# Interface mutations in a minibinder against a CoA-binding domain-containing protein

The starting design is an 80-residue helical minibinder that lays its third helix across a surface made mostly of loops on a CoA-binding domain-containing protein.

Target sequence, possibly one domain of the protein: MECEFPTINSKSEEILEIFKNTKTIAIAGLSPDPTKASNIVAAYLQNAGFKIVPIYPKEDTILGEKVYRSLSEIPFAIDMVDIFRKPDAIALIVDEAIKRGDIKTVWFQLGLANNEAAKKAKEEGLNVVQNKCTKIEHNSLFN

Starting design: NLLKGVEFMNLEEQKKVLKEAGEQTAKEIEELKEKGASKEELLEIVENFKREMEKAFGQDSLLRRMTMFFVFRSLWLIED

A model of the two together, with the target as the first chain:
Amino acid sequence: MECEFPTINSKSEEILEIFKNTKTIAIAGLSPDPTKASNIVAAYLQNAGFKIVPIYPKEDTILGEKVYRSLSEIPFAIDMVDIFRKPDAIALIVDEAIKRGDIKTVWFQLGLANNEAAKKAKEEGLNVVQNKCTKIEHNSLFN
Amino acid sequence: NLLKGVEFMNLEEQKKVLKEAGEQTAKEIEELKEKGASKEELLEIVENFKREMEKAFGQDSLLRRMTMFFVFRSLWLIED
């Protein structure tokens, strides 16, 4: 896969509106290890009042929430998928988000970009954020 | 030496050099990981990349953003 610098650089006003319209966040790649960025960020978002839905291949519970093995398995509405997965996995998760029909935002964390997947999501009407940390952006806007 | 003469390059050439350096760093990490290099050894490679690129490109905000993107991307390869 060719490494491309992300073409999308979301503005603060757009990110503010995304958070205002978000209640439930699926976190793809939420590690149970409290030293990992995905766990630290998820814990922050949970404390900020978001419902966190872990997606991870192991564990039954992470941060007090039931763990699902894929986005498609989650049986209730999801507003945002926050992706802590390698770039090759991003395309598949974006495809699942599009197929679900309820997800409003796909968010790729720091150092993560997939411009083809981002374009596809935008064409389907989803908000896309690339190469930003949900914790950093939320903290900057709300605290 | 990818950085030879970088101070005489225009922005488009500098972006290309930075992208190539980031790709080379990622390739080196993958190869050494396959050979059993420790996490500490791999992290040193990322830190050296960051240091060399910030030294070469630290005055331009776009090039600094690109450097940090490739730093974080490389960290994902180590975790993966």

On that helix, binder F69 sits against target F5, P6, G111, A113 and N131, while binder W76 meets target F84, G111 and L112. Around them, binder K19, E79 and D80 form salt bridges with target E2, K36 and K86, respectively.

Nothing here is measured: all structures and effects on binding are computed predictions. Every mutation is in the binder, and each mutant is built on and compared with the current lead, the best design so far.

## F70→Y

F70, on helix 3, rests against target C3. Replacing it with tyrosine is predicted to leave binding about the same, so the starting design remains the current lead. Y70 only grazes target C3 and F5, which suggests that the added hydroxyl is tolerated but finds nothing useful to do.

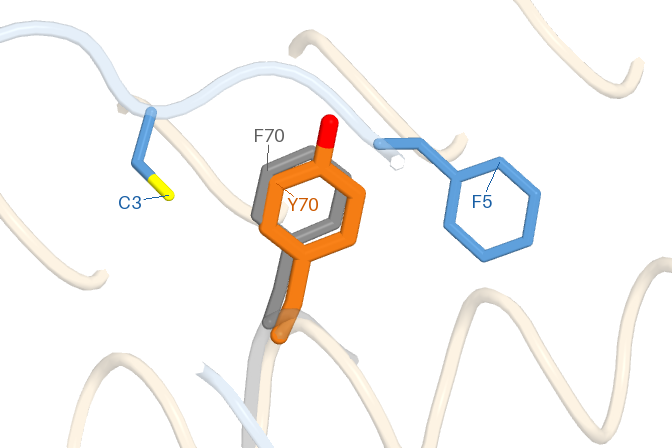
F70→Y, with the old side chain in gray, the new one in orange, and target C3 and F5 in blue. Only one of the repeated predictions is pictured each time, with dashes for its possible hydrogen bonds; the description keeps to bonds found in a majority of the models.

## E23→M/R73→E

E23, on helix 1, lightly touches target E2 and C3, and R73, on helix 3, lies against target C3. The pair of mutations is predicted to weaken binding greatly and is dropped. No reliable bound structure emerges. A carboxylate at 73 may be unwelcome near the target's acidic N-terminus, but either mutation could be responsible.

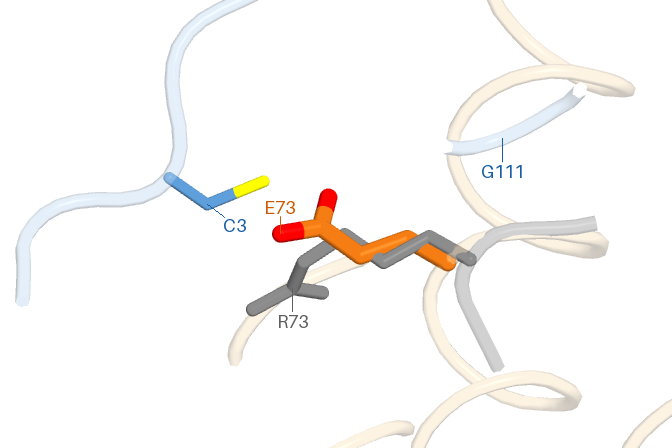
R73→E with target C3 and G111, the mutant overlaid on the earlier design's pose.

## K39→Y

K39, on helix 2, lies near the similarly charged target K36. Tyrosine here is predicted to weaken binding sharply, and lysine stays. The mutant cannot be placed on the target with confidence. Removing a repulsion would ordinarily help, so the contacts do not explain the loss.

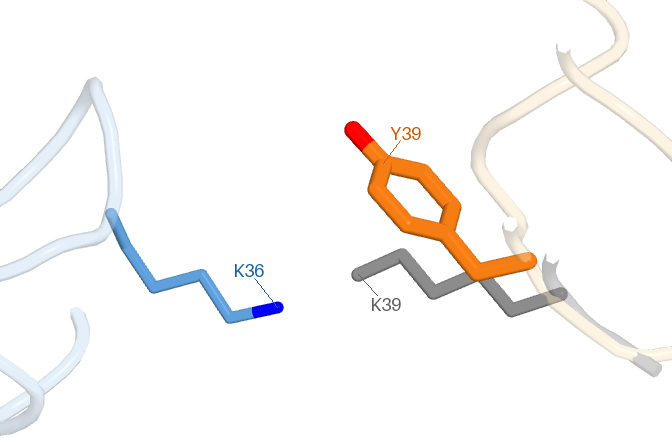
K39→Y with target K36, the mutant overlaid on the earlier design's pose.

## E23→D/F69→A

This mutant changes E23, at the edge of target E2 and C3, and F69, which spans target F5, P6, G111, A113 and N131. It is predicted to weaken binding severely and is set aside. Its binding mode is uncertain. Losing a ring that bridges several target loops is the likelier cause, although the mutations are not separated.

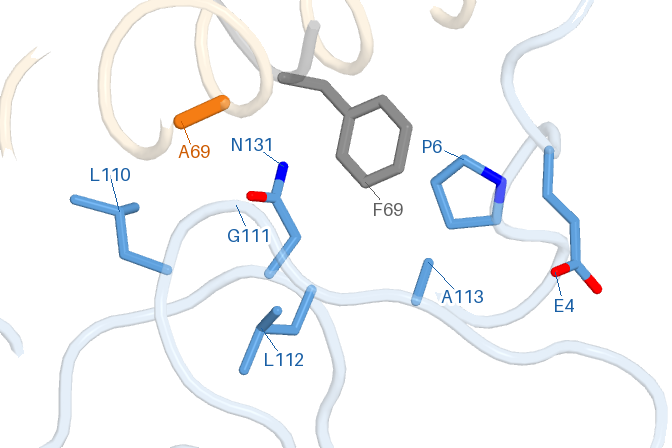
F69→A among target residues including P6, G111, A113 and N131.

## K19→I/R73→T

K19, on helix 1, pairs with target E2, and R73 contacts target C3. Exchanging both for β-branched residues is predicted to weaken binding by a wide margin, leaving the current lead unchanged. There is no dependable pose to inspect, but removing two positive charges beside an acidic segment plausibly costs attraction.

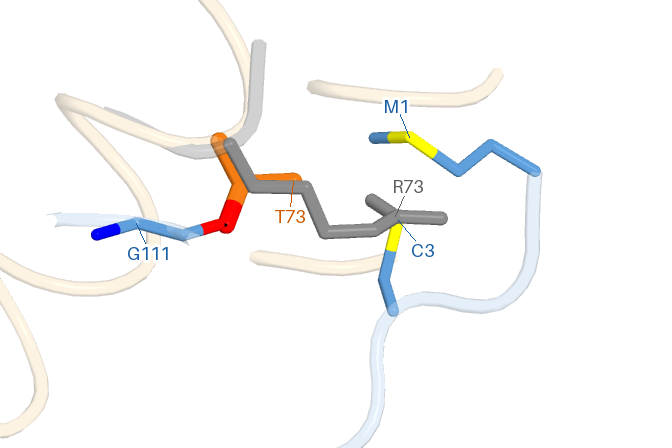
R73→T with target M1, C3 and G111.

## R73→H

Here R73, which leans on target C3, is changed alone. Histidine is predicted to strengthen binding, and this mutant becomes the current lead. H73 keeps the C3 contact, adds target P87 and G111, and hydrogen-bonds to the G111 backbone. Binder W76 also gains target R85 and P87, while binder D80 loses its hold on target K86. The compact ring appears to fit where these target segments meet, offering both packing and a polar partner for the backbone.

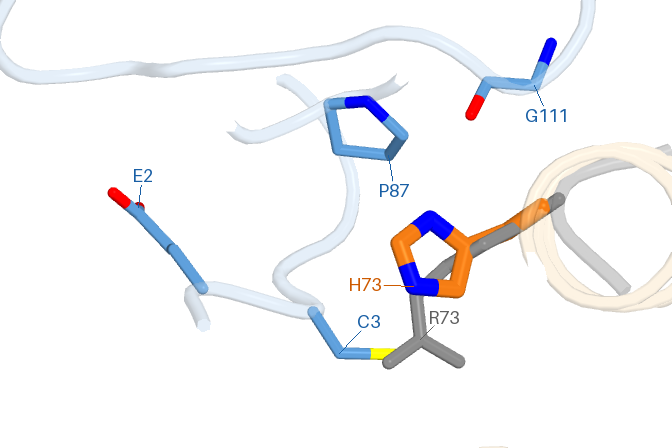
R73→H with target E2, C3, P87 and G111.

## R65→V/F69→Q

On helix 3 of the current lead, R65 touches target F5, and F69 covers target E4 to P6, G111 to A113, and N131. The double mutation is predicted to weaken binding greatly and is not kept. No trustworthy pose results. As with alanine, the missing ring at 69 is a reasonable suspect, though valine, a poor helix former, may contribute.

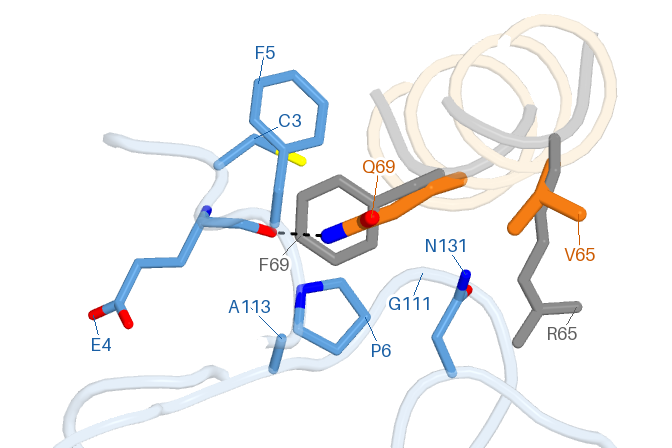
R65→V/F69→Q among target residues including F5, P6, G111, A113 and N131.

## E23→K

E23 now makes only a glancing contact with target C3. Reversing its charge is predicted to strengthen binding, so K23 joins H73 in the current lead. The lysine merely brushes target E2 and C3. The benefit is therefore probably electrostatic, with a positive charge replacing a negative one near target E2.

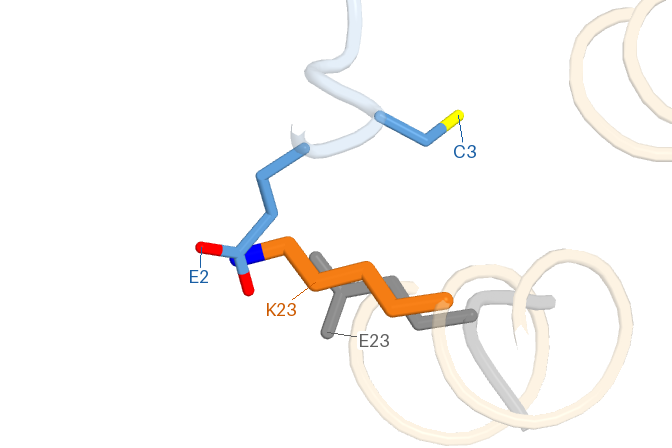
E23→K with target E2 and C3.

## K23→R

K23, in light contact with target E2 and C3, becomes arginine. Predicted binding is essentially unchanged, and lysine is retained. R23 lies more closely against target E2 and hydrogen-bonds to the target C3 backbone. These additions bring no clear gain, suggesting that charge matters more here than the exact contacts.

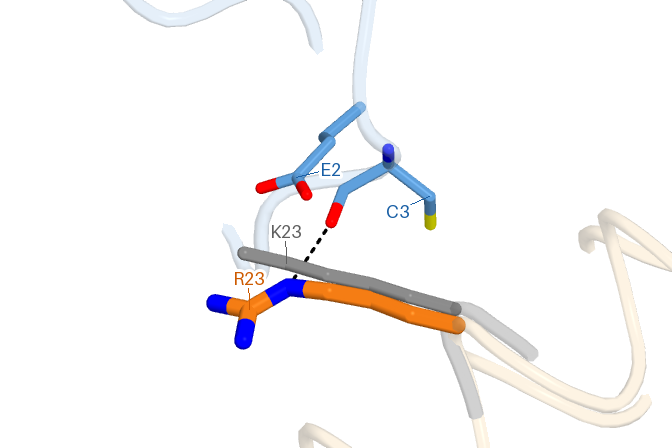
K23→R with target E2 and C3.

## W76→N

W76 nestles among target F84, R85, K86, G111 and L112 and hydrogen-bonds to the target L110 backbone. Asparagine is predicted to weaken binding substantially and is rejected. N76 preserves the hydrogen bond but none of the packing, and binder H73 loses target P87. The indole's broad surface seems to supply what the hydrogen bond alone cannot.

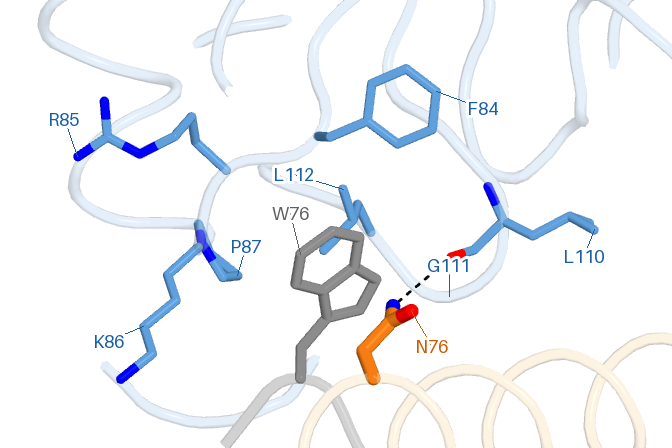
W76→N with target F84 to P87 and L110 to L112.

## F72→Y/H73→R

F72, on helix 3, sits against target L110, and H73 links target C3, P87 and G111. Together these mutations are predicted to weaken binding sharply, and neither is kept. Y72 still meets target L110. R73 contacts target C3 and bonds to the target E2 backbone, but gives up P87 and G111. That loss fits the earlier preference for histidine, although tyrosine may add a cost.

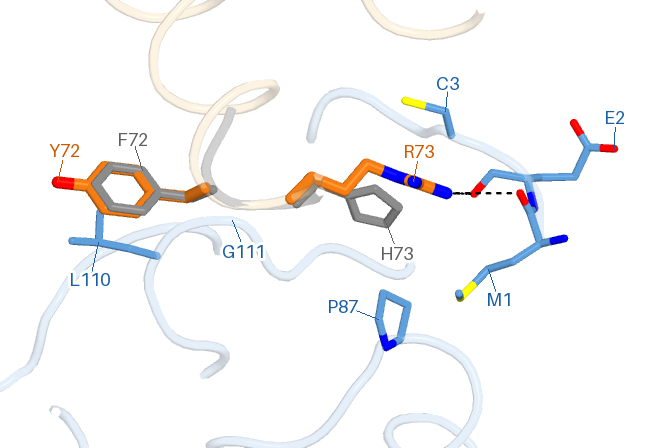
F72→Y/H73→R with target M1 to C3, P87, L110 and G111.

## K19→L/A26→Y

Both positions are on helix 1, where K19 now just grazes target F5 and A26 has no persistent target contact. The mutations are predicted to weaken binding greatly, so the current lead stands. L19 settles against target F5 and Y26 against target C3. Binder D80 regains target K86, but F69 loses target L112 and E79 loses its backbone hydrogen bond to target K86. The added bulk may shift the seating of helix 3.

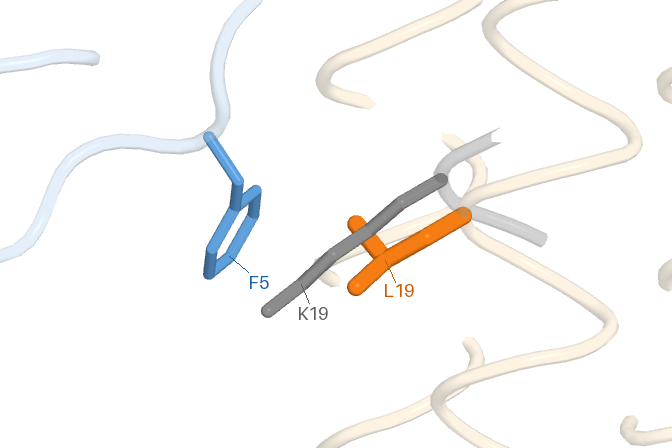
K19→L with target F5.

## L77→V

L77, near the end of helix 3, has only slight contact with target K86. Valine is predicted to weaken binding severely and is discarded. V77 makes no lasting target contact, and neighboring W76 loses both target G111 and its hydrogen bond to target L110. A shorter, β-branched side chain may act indirectly by disturbing the tryptophan's position.

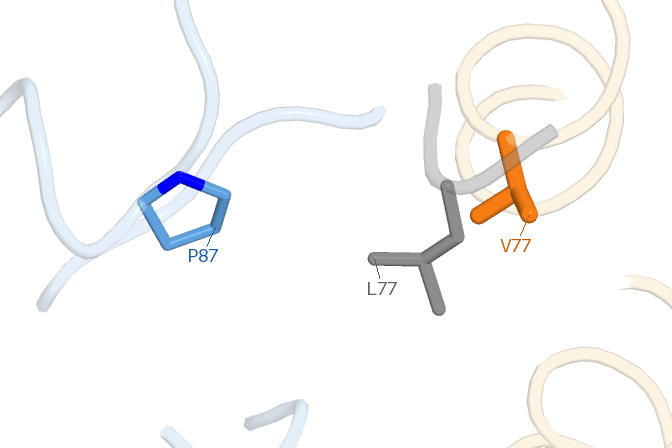
L77→V with target P87.

## H73→Q/W76→Y

H73 hydrogen-bonds to target G111 and W76 to target L110, each also packing between target segments. Replacing both is predicted to weaken binding by a large margin, and both are retained. Q73 keeps only its packing with target G111. Y76 contacts target R85, K86 and L112 and bonds to the K86 backbone, but loses F84, G111 and the L110 bond. A looser grip on the target loop around G111 probably matters, though each mutation's share is unknown.

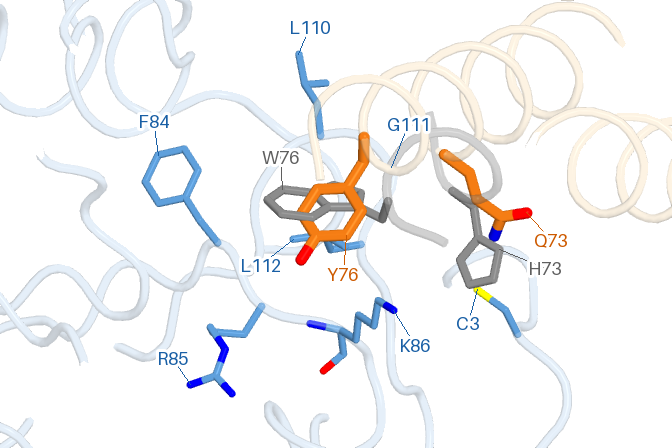
H73→Q/W76→Y with target C3, F84 to K86 and L110 to L112.

## F72→S/L77→F

F72 rests on target L110, while L77 skims target K86. This combination is predicted to weaken binding greatly and is dropped. S72 still contacts target L110, but F77 finds no stable partner. Binder W76 loses target R85, and E79 loses its backbone bond to target K86. As with valine, replacing L77 may unsettle the helix end, though serine could also destabilize the helix.

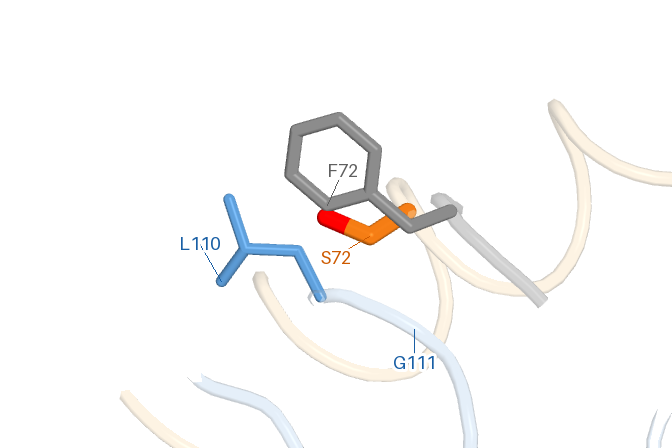
F72→S with target L110 and G111.

## W76→E/E79→Q

W76 lies between the target loops carrying F84 and L112. E79, in the binder's tail, forms a salt bridge with target K36 and a backbone hydrogen bond with target K86. Mutating both is predicted to weaken binding drastically, and the current lead holds. The bound arrangement is unresolved. Putting a charge in the indole's place and removing the salt bridge could each contribute.

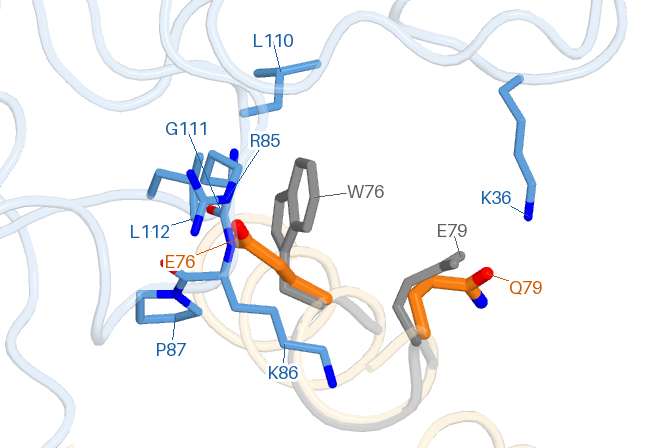
W76→E/E79→Q overlaid on the earlier design's pose, with target K36, R85 to P87 and L110 to L112.

## R65→E/F72→N

R65 now has only marginal contact with target F5, and F72 lies on target L110. The pair is predicted to strengthen binding, and both mutations enter the current lead. E65 sits against target F5, N72 maintains contact with target L110, and binder K23 gains a salt bridge with target E2. Position 72 evidently can do without a ring in this setting. A small adjustment of the pose may explain the gain, but neither mutation can be credited alone.

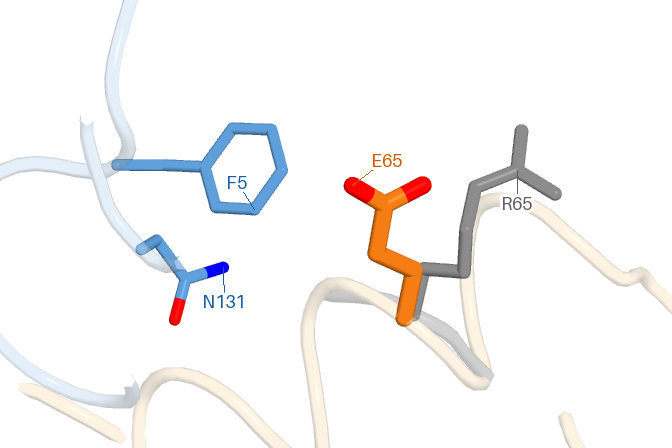
R65→E with target F5 and N131.

## H73→T

H73 touches target C3, P87 and G111 and bonds to the G111 backbone. Threonine is predicted to weaken binding sharply, so histidine stays. T73 keeps the C3 contact and the hydrogen bond but loses the other packing. Binder W76 loses target P87 and its bond to target L110, while binder E30 and L77 pick up target M1. Threonine seems too small to fill the junction as the ring does.

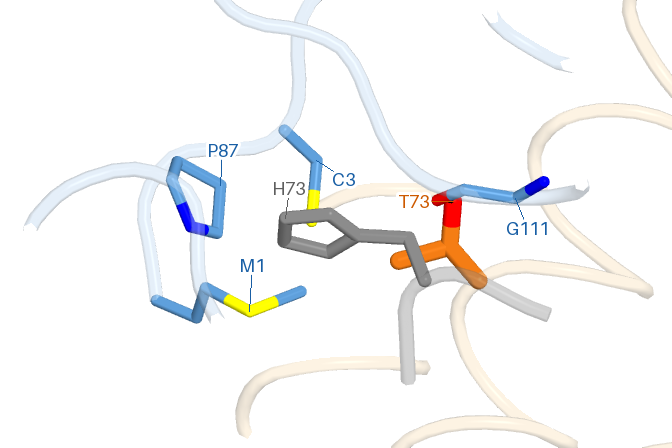
H73→T with target M1, C3, P87 and G111.

## K23→E

K23 lies against target E2 and forms a salt bridge with it. Restoring glutamate is predicted to weaken binding, and lysine is kept. E23 still contacts target E2, but now brings two negative charges together, supporting an electrostatic role for this position.

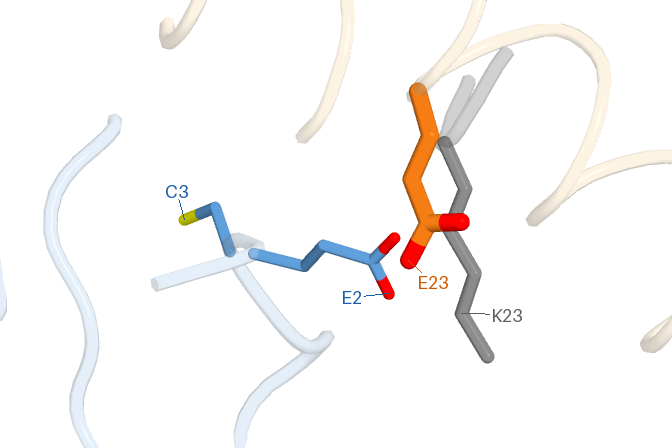
K23→E with target E2 and C3.

## E23→K/R65→E/F72→N/R73→H

The best design overall carries these four mutations. Together they are predicted to strengthen binding greatly over the starting design, and the interface is modelled with confidence.

Final design: NLLKGVEFMNLEEQKKVLKEAGKQTAKEIEELKEKGASKEELLEIVENFKREMEKAFGQDSLLREMTMFFVNHSLWLIED

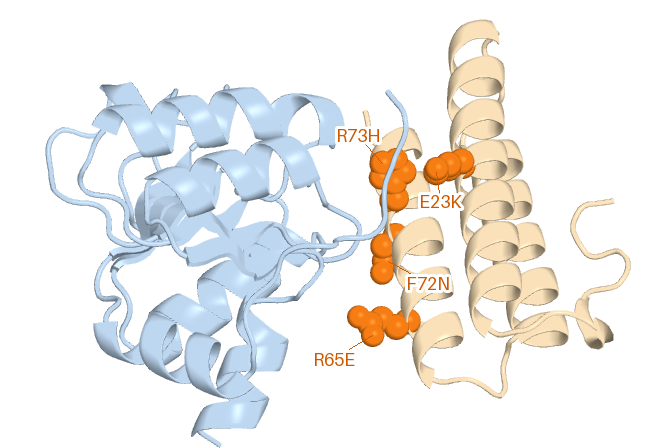
The whole final complex, with the target in pale blue, the binder in pale orange, and the side chains of E23→K/R65→E/F72→N/R73→H as orange spheres.

## What this target wants from a binder

The predictions favor a helix that presents three rings to the target's loops. Binder F69 covers the patch around target F5, P6 and A113, although it is replaced only in double mutants. H73 fits between target C3, P87 and G111, and W76 spans target F84 to P87 and L110 to L112. Both combine packing with a hydrogen bond to the target backbone, and smaller residues that keep the bond but lose packing fare much worse.

Around this core, the predictions favor lysine or arginine at binder position 23, opposite target E2, and leucine at 77, which rests on target P87 in the final design. Binder E65 and N72 are favored as a pair, and position 70 accepts phenylalanine or tyrosine. Binder M66 contacts target F5 and binder E79 pairs with target K36, but neither is tested alone.

The changes to avoid, by these predictions, are an acid at binder position 23, loss of the rings at 69, 73 or 76, valine at 77, and the combination of leucine at 19 with tyrosine at 26. Tyrosine at 39 is also disfavored, for unclear reasons. New contacts at the edge appear to be worth little when the central rings lose theirs.